The target was a BamE domain-containing protein from Planctomycetota, possibly one domain of a longer chain, and the binder was an antibody Fv. All structures and outcomes here were computed rather than measured, so real binding may differ.

Target: MSQIKNLLLLCCLLLFTGCGNPITKDNYSEIKTGMTIDEVESILGTGTEQASSDASFGGISIDMKSMVWQDEEKIISITFSHDKVQSKSQIGL

Starting design: VH: QVQLVQSGAEVKKPGASVKVSCKASGYTSKYELFHWVRQAPGQGLEWMGRIIGNNGYTKYAPRLQDRVTMTRDTSTSTVYMELSSLRSEDTAVYYCARNDFLIPFGMDVWGQGTTVTVSS VL: DVVMTQSPLSLPVTLGQPASISCKSSQSLVDSDGDTYLNWFQQRPGQSPRRLIYKASIRASGVPDRFSGSGSGTDFTLKISRVEAEDVGVYYCMQFYTTLITFGQGTRLEIK

Heavy- and light-chain residues carry the prefixes H: and L:, and target residues have none. Numbering is sequential along each chain.

The starting design sat across the target's strands. In CDR-H3, H:F101 lay against I75 and I91, H:L102 against Q50 and S66, and H:F105 against S89. From CDR-H1, H:Y31 covered T48, Q50 and V68, and H:L33 met I91. CDR-H2 engaged Q70, I75 and the E72–E73 loop, while L:D33 formed salt bridges with K32 and K88.

## Step 1: H:101 and L:96

Swapping F to V at position H:101 and F to H at L:96 made a stronger predicted binder, and both were kept. The valine retained I75, I91 and the backbone hydrogen bond to S77, and added packing against S77. L:96 had no stable contact either way, so a better fit of the compact valine is the likelier, though unisolated, explanation.

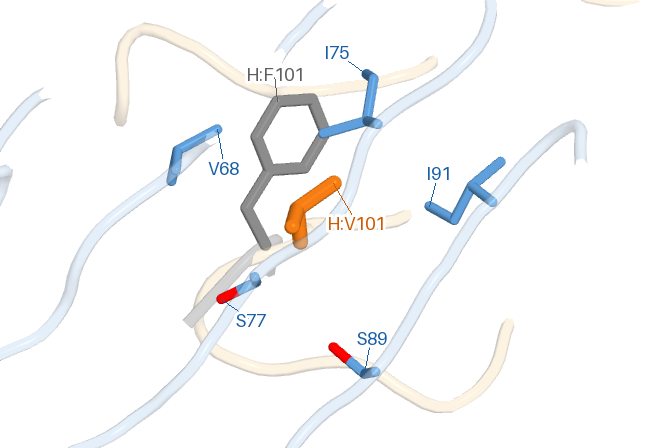
F to V at H:101 beside I75, S77 and I91, with the old side chain gray, the new one orange and target residues blue. In every panel, a dashed line is a polar contact in that particular model; only those that persist from model to model count as bonds in the text.

## Step 2: H:99, H:102, L:32 and L:60

When N to E at H:99, L to F at H:102, S to D at L:32 and A to D at L:60 were introduced, predicted binding improved, and all were carried forward. Where the leucine had been touching only Q50, H:F102 also covered S66, M67, V68 and S77, suggesting that a flat ring suits this strand surface. H:E99 settled against I91 and may have contributed. L:32 lost its hydrogen bond to S29, and L:60 stayed off the interface.

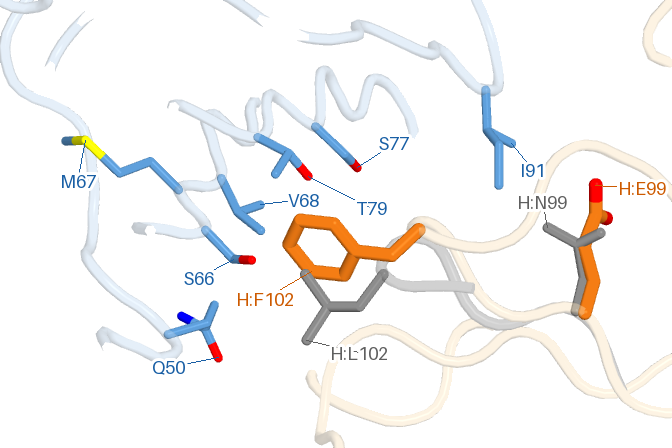
L to F at H:102 and N to E at H:99, with Q50, S66, M67, V68, S77 and I91.

## Step 3: L:37

Against the best design so far, Y to A at position L:37 won on predicted affinity and was kept. The hydrogen bond to Q90 disappeared, as did H:E99's packing against I91 and L:D33's salt bridge to K88. In exchange, L:D32 paired with K25, and L:D33 packed and hydrogen-bonded with Y28. Removing the ring perhaps let CDR-L1 settle against this helix.

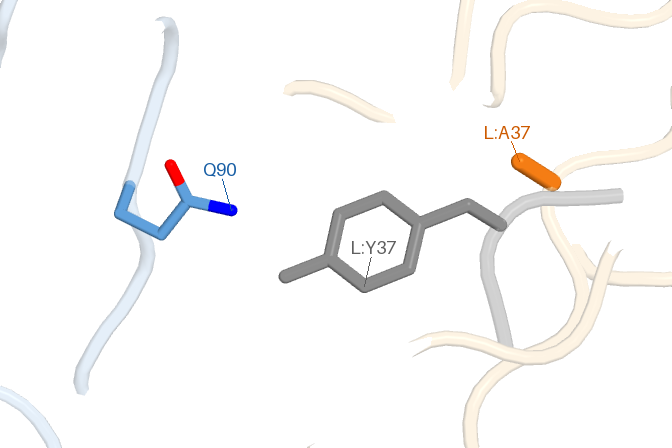
Y to A at L:37, with Q90.

## Step 4: H:30, H:101, H:102 and L:58

For K to E at H:30, V to I at H:101, F to I at H:102 and I to N at L:58, the prediction was impaired binding, and the set was dropped. H:I101 kept I75 but lost I91 and the backbone hydrogen bonds to S77 and S89, while H:I102 gave up M67, V68 and S77. These losses apparently outweighed a restored L:D33–K88 salt bridge. H:E30 only grazed Q50, and L:58 had no stable contact.

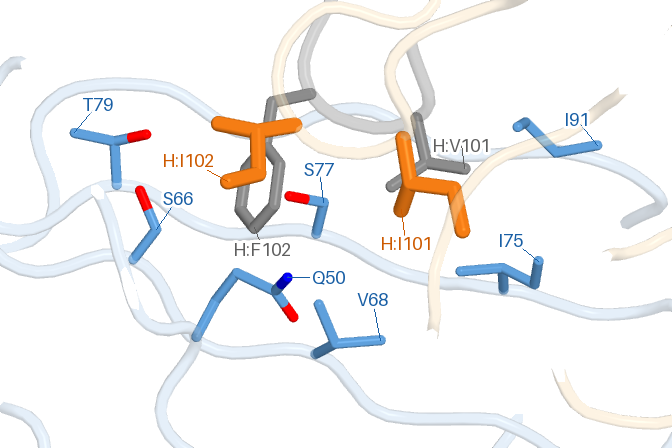
F to I at H:102 and V to I at H:101, with Q50, S66, I75 and I91.

## Step 5: H:33, H:55 and H:102

The substitutions L to F at H:33, N to D at H:55 and F to L at H:102 sharply reduced predicted affinity and were discarded. H:F33 added I75, but H:L102 held only Q50 and S66. H:D55 hydrogen-bonded to Q70 instead of the E72 backbone, H:N54 lost Q70, and H:I52 lost E73 and I75. An acid beside this acidic loop may have unsettled CDR-H2, despite new contacts elsewhere with Q50 and E73.

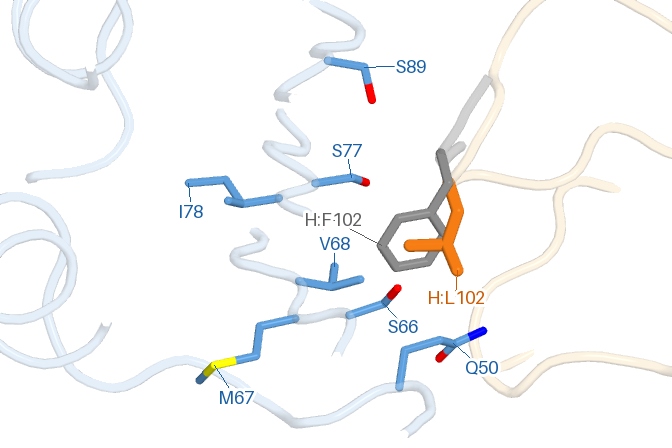
F to L at H:102, with Q50, S66, M67, V68 and S77.

## Step 6: L:35

It seemed that D to N at position L:35 left predicted affinity about where it was. Neither side chain engaged the target steadily, and the substitution was not kept at this step.

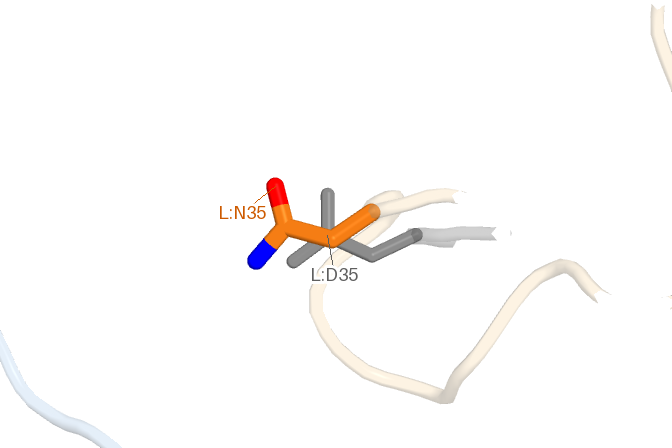
D to N at L:35, with no target residue close enough to draw.

## Step 7: H:32, H:34 and H:102

Swapping E to H at H:32, F to I at H:34 and F to Y at H:102 gave a weaker predicted binder, which was set aside. The tyrosine kept all the phenylalanine's partners except M67. Its hydroxyl may have fitted poorly, though the other substitutions, both off the interface, could have affected loop shape.

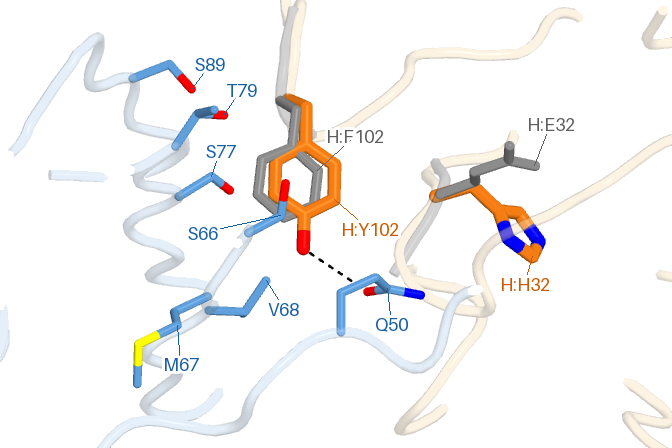
F to Y at H:102 and E to H at H:32, with S66, M67, V68 and S77.

## Step 8: H:101, H:102, L:58 and L:60

When V to F at H:101, F to L at H:102, I to N at L:58 and D to A at L:60 were introduced, predicted binding declined steeply, and none was kept. H:F101 lost the backbone hydrogen bonds to S77 and S89, and H:L102 touched only V68. Neither light-chain position made steady contact, so the CDR-H3 reversions probably did the damage, which CDR-L1's gains at S29 and K88 did not offset.

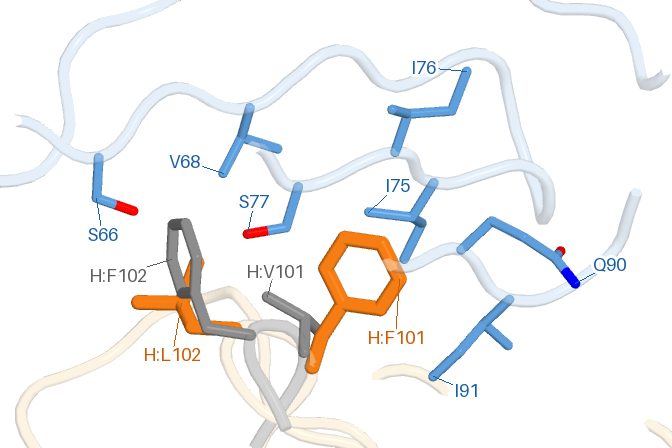
F to L at H:102 and V to F at H:101, with V68, I75, S77 and I91.

## Step 9: H:32, H:53 and L:35

Against the best design so far, the variant with E to Y at H:32, G to F at H:53 and D to N at L:35 won on predicted affinity and replaced it. None of these positions touched the target steadily before or after, so contacts do not explain the gain. The L:35 substitution had been neutral alone, which points tentatively to the heavy-chain pair.

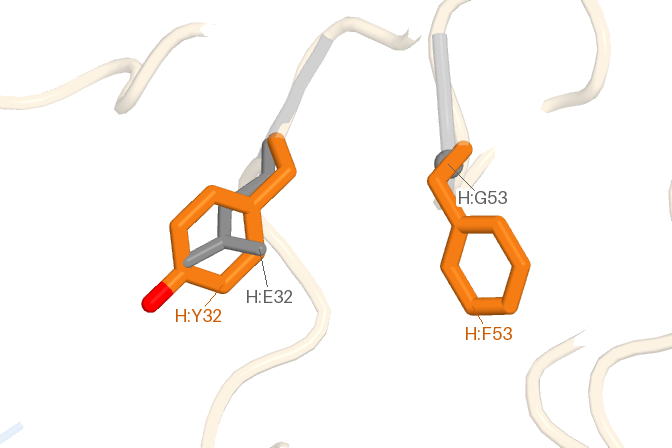
E to Y at H:32 and G to F at H:53, with no target residue close enough to draw.

## Step 10: H:30, H:103 and L:98

For K to I at H:30, I to R at H:103 and T to Q at L:98, the prediction was improved binding, and all were retained. Old and new residues alike lacked stable target contacts, leaving the cause unclear.

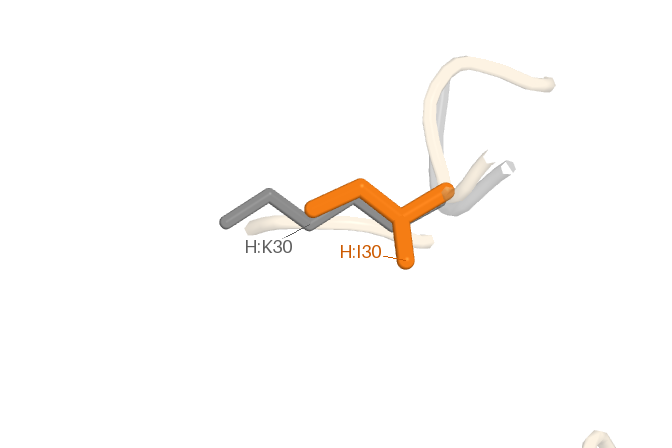
K to I at H:30, with no target residue close enough to draw.

## Step 11: H:33, H:50 and H:55

The substitutions L to I at H:33, R to G at H:50 and N to H at H:55 greatly reduced predicted affinity and were rejected. Previously, H:L33 had met I91, H:R50 had brushed E73, and H:N55 had hydrogen-bonded to the E72 backbone. The variant could not be placed reliably on the target, so its contacts are unknown.

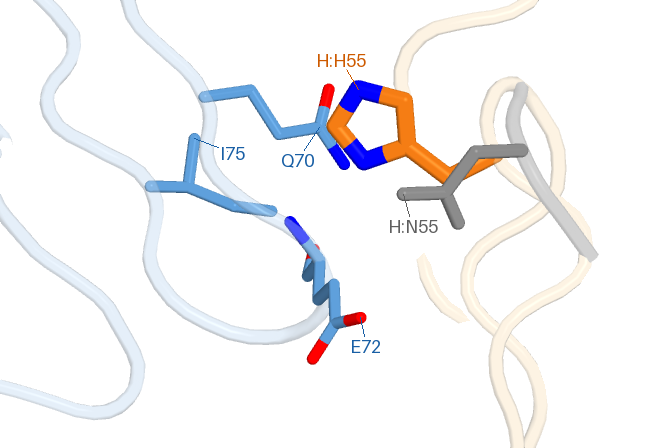
N to H at H:55, laid onto the earlier design's pose, with Q70, E72 and I75.

## Step 12: H:57 and H:102

It appeared that Y to K at H:57 and F to M at H:102 left predicted affinity lower, and neither was kept. The lysine formed a salt bridge with E72 but lost E73. The methionine gained Q50 and a backbone hydrogen bond to S89 but lost M67 and V68. Flexible chains may have been poor replacements for broad rings.

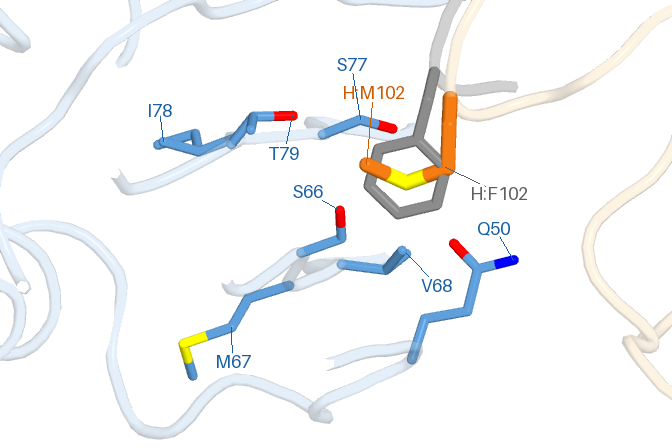
F to M at H:102, with Q50, S66, M67, V68 and S77.

## Step 13: H:54

Swapping N to T at position H:54 gave a predicted binder of about equal strength, and the asparagine stayed. Both small polar side chains hydrogen-bonded to Q70, which plausibly explains the tie.

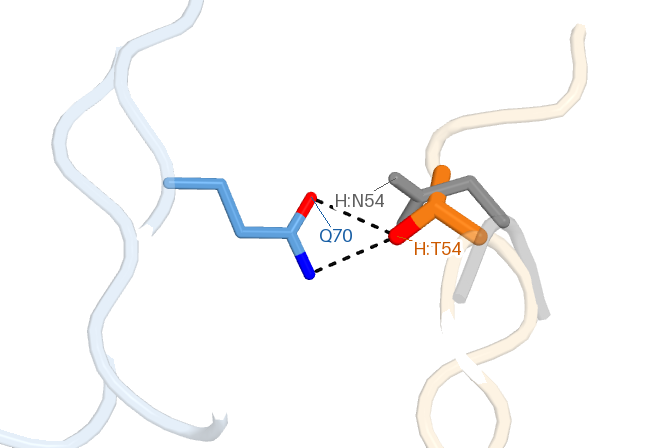
N to T at H:54, with Q70.

## Step 14: H:31, H:33 and H:102

When Y to Q at H:31, L to F at H:33 and F to P at H:102 were introduced, predicted binding fell sharply, and the set was dropped. The old residues had covered Q50, S66 to V68, S77 and I91, whereas the variant had no dependable placement. Lost aromatic packing, extra bulk at H:33 and proline's backbone constraint are all possible causes.

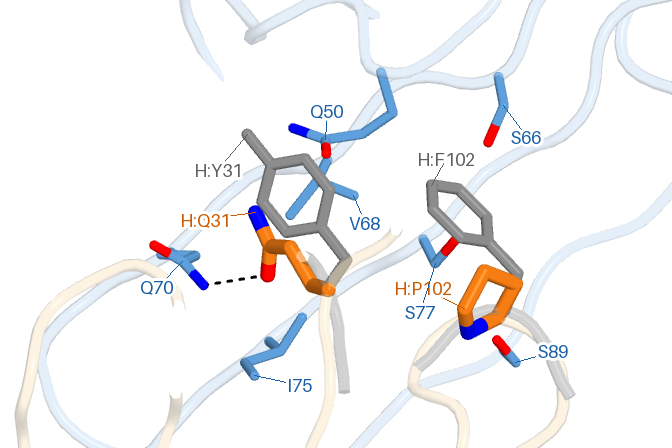
F to P at H:102 and Y to Q at H:31, with Q50, S66, V68 and S77.

## Step 15: H:33 and H:104

Against the best design so far, L to F at H:33 with P to T at H:104 lost heavily on predicted affinity and was discarded. H:F33 reached I75 as well as I91, but H:T104 only grazed S89, where the proline had rested against S89 and I91. Proline's rigidity may have supported CDR-H3, although the phenylalanine could share the blame.

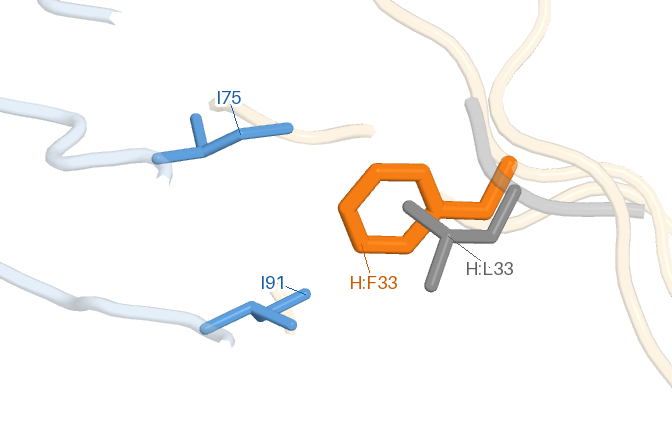
L to F at H:33, with I75 and I91.

## Step 16: H:33, H:102 and L:32

It seemed that L to Q at H:33, F to I at H:102 and D to E at L:32 left predicted affinity lower, so none was adopted. The polar glutamine scarcely reached hydrophobic I91. H:I102 lost M67 while gaining Q50 and a backbone hydrogen bond to S89, and H:V101 gained I91 but lost its bond to S77. L:E32 kept K25 and added K88, Y28 and S29, apparently too little compensation.

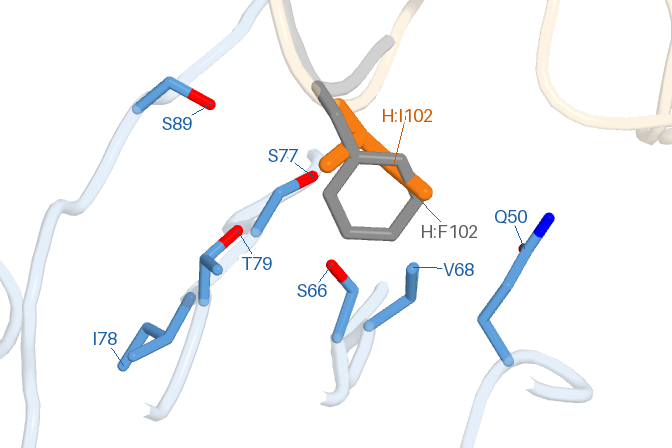
F to I at H:102, with Q50, S66, V68, S77 and S89.

## The resulting design

The best design overall came from step 10 and combined the substitutions of steps 1, 2, 3, 9 and 10. It was predicted to bind far better than the start, with a confidently modelled interface.

Final design: VH: QVQLVQSGAEVKKPGASVKVSCKASGYTSIYYLFHWVRQAPGQGLEWMGRIIFNNGYTKYAPRLQDRVTMTRDTSTSTVYMELSSLRSEDTAVYYCAREDVFRPFGMDVWGQGTTVTVSS VL: DVVMTQSPLSLPVTLGQPASISCKSSQSLVDDDGNTALNWFQQRPGQSPRRLIYKASIRDSGVPDRFSGSGSGTDFTLKISRVEAEDVGVYYCMQHYQTLITFGQGTRLEIK

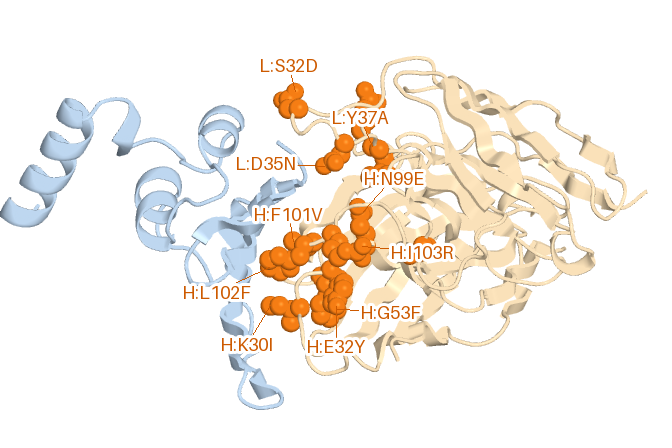
The final complex, with the target pale blue, the binder pale orange and side chains that differ from the start as orange spheres.

The predictions favored a closely fitted hydrophobic centre on the target's strands: compact valine at H:101 against I75, its backbone bonded to S77, and phenylalanine at H:102 across S66, M67, V68 and S77. Leucine at H:33 and proline at H:104 covered I91. Every replacement of H:F102 or H:L33 fared worse, though always alongside other substitutions.

Around that centre, the favored design placed tyrosines at H:31, over Q50 and V68, and H:57, over E72 and E73. Small neutral polar residues at H:29, H:54 and H:55 hydrogen-bonded to Q50, Q70 and the E72 backbone, respectively. The light chain did well with a small residue at L:37 and aspartates at L:32 and L:33 facing K25 and Y28. The predictions argued against enlarging H:33 or H:101, and against trading central packing for extra salt bridges at the rim.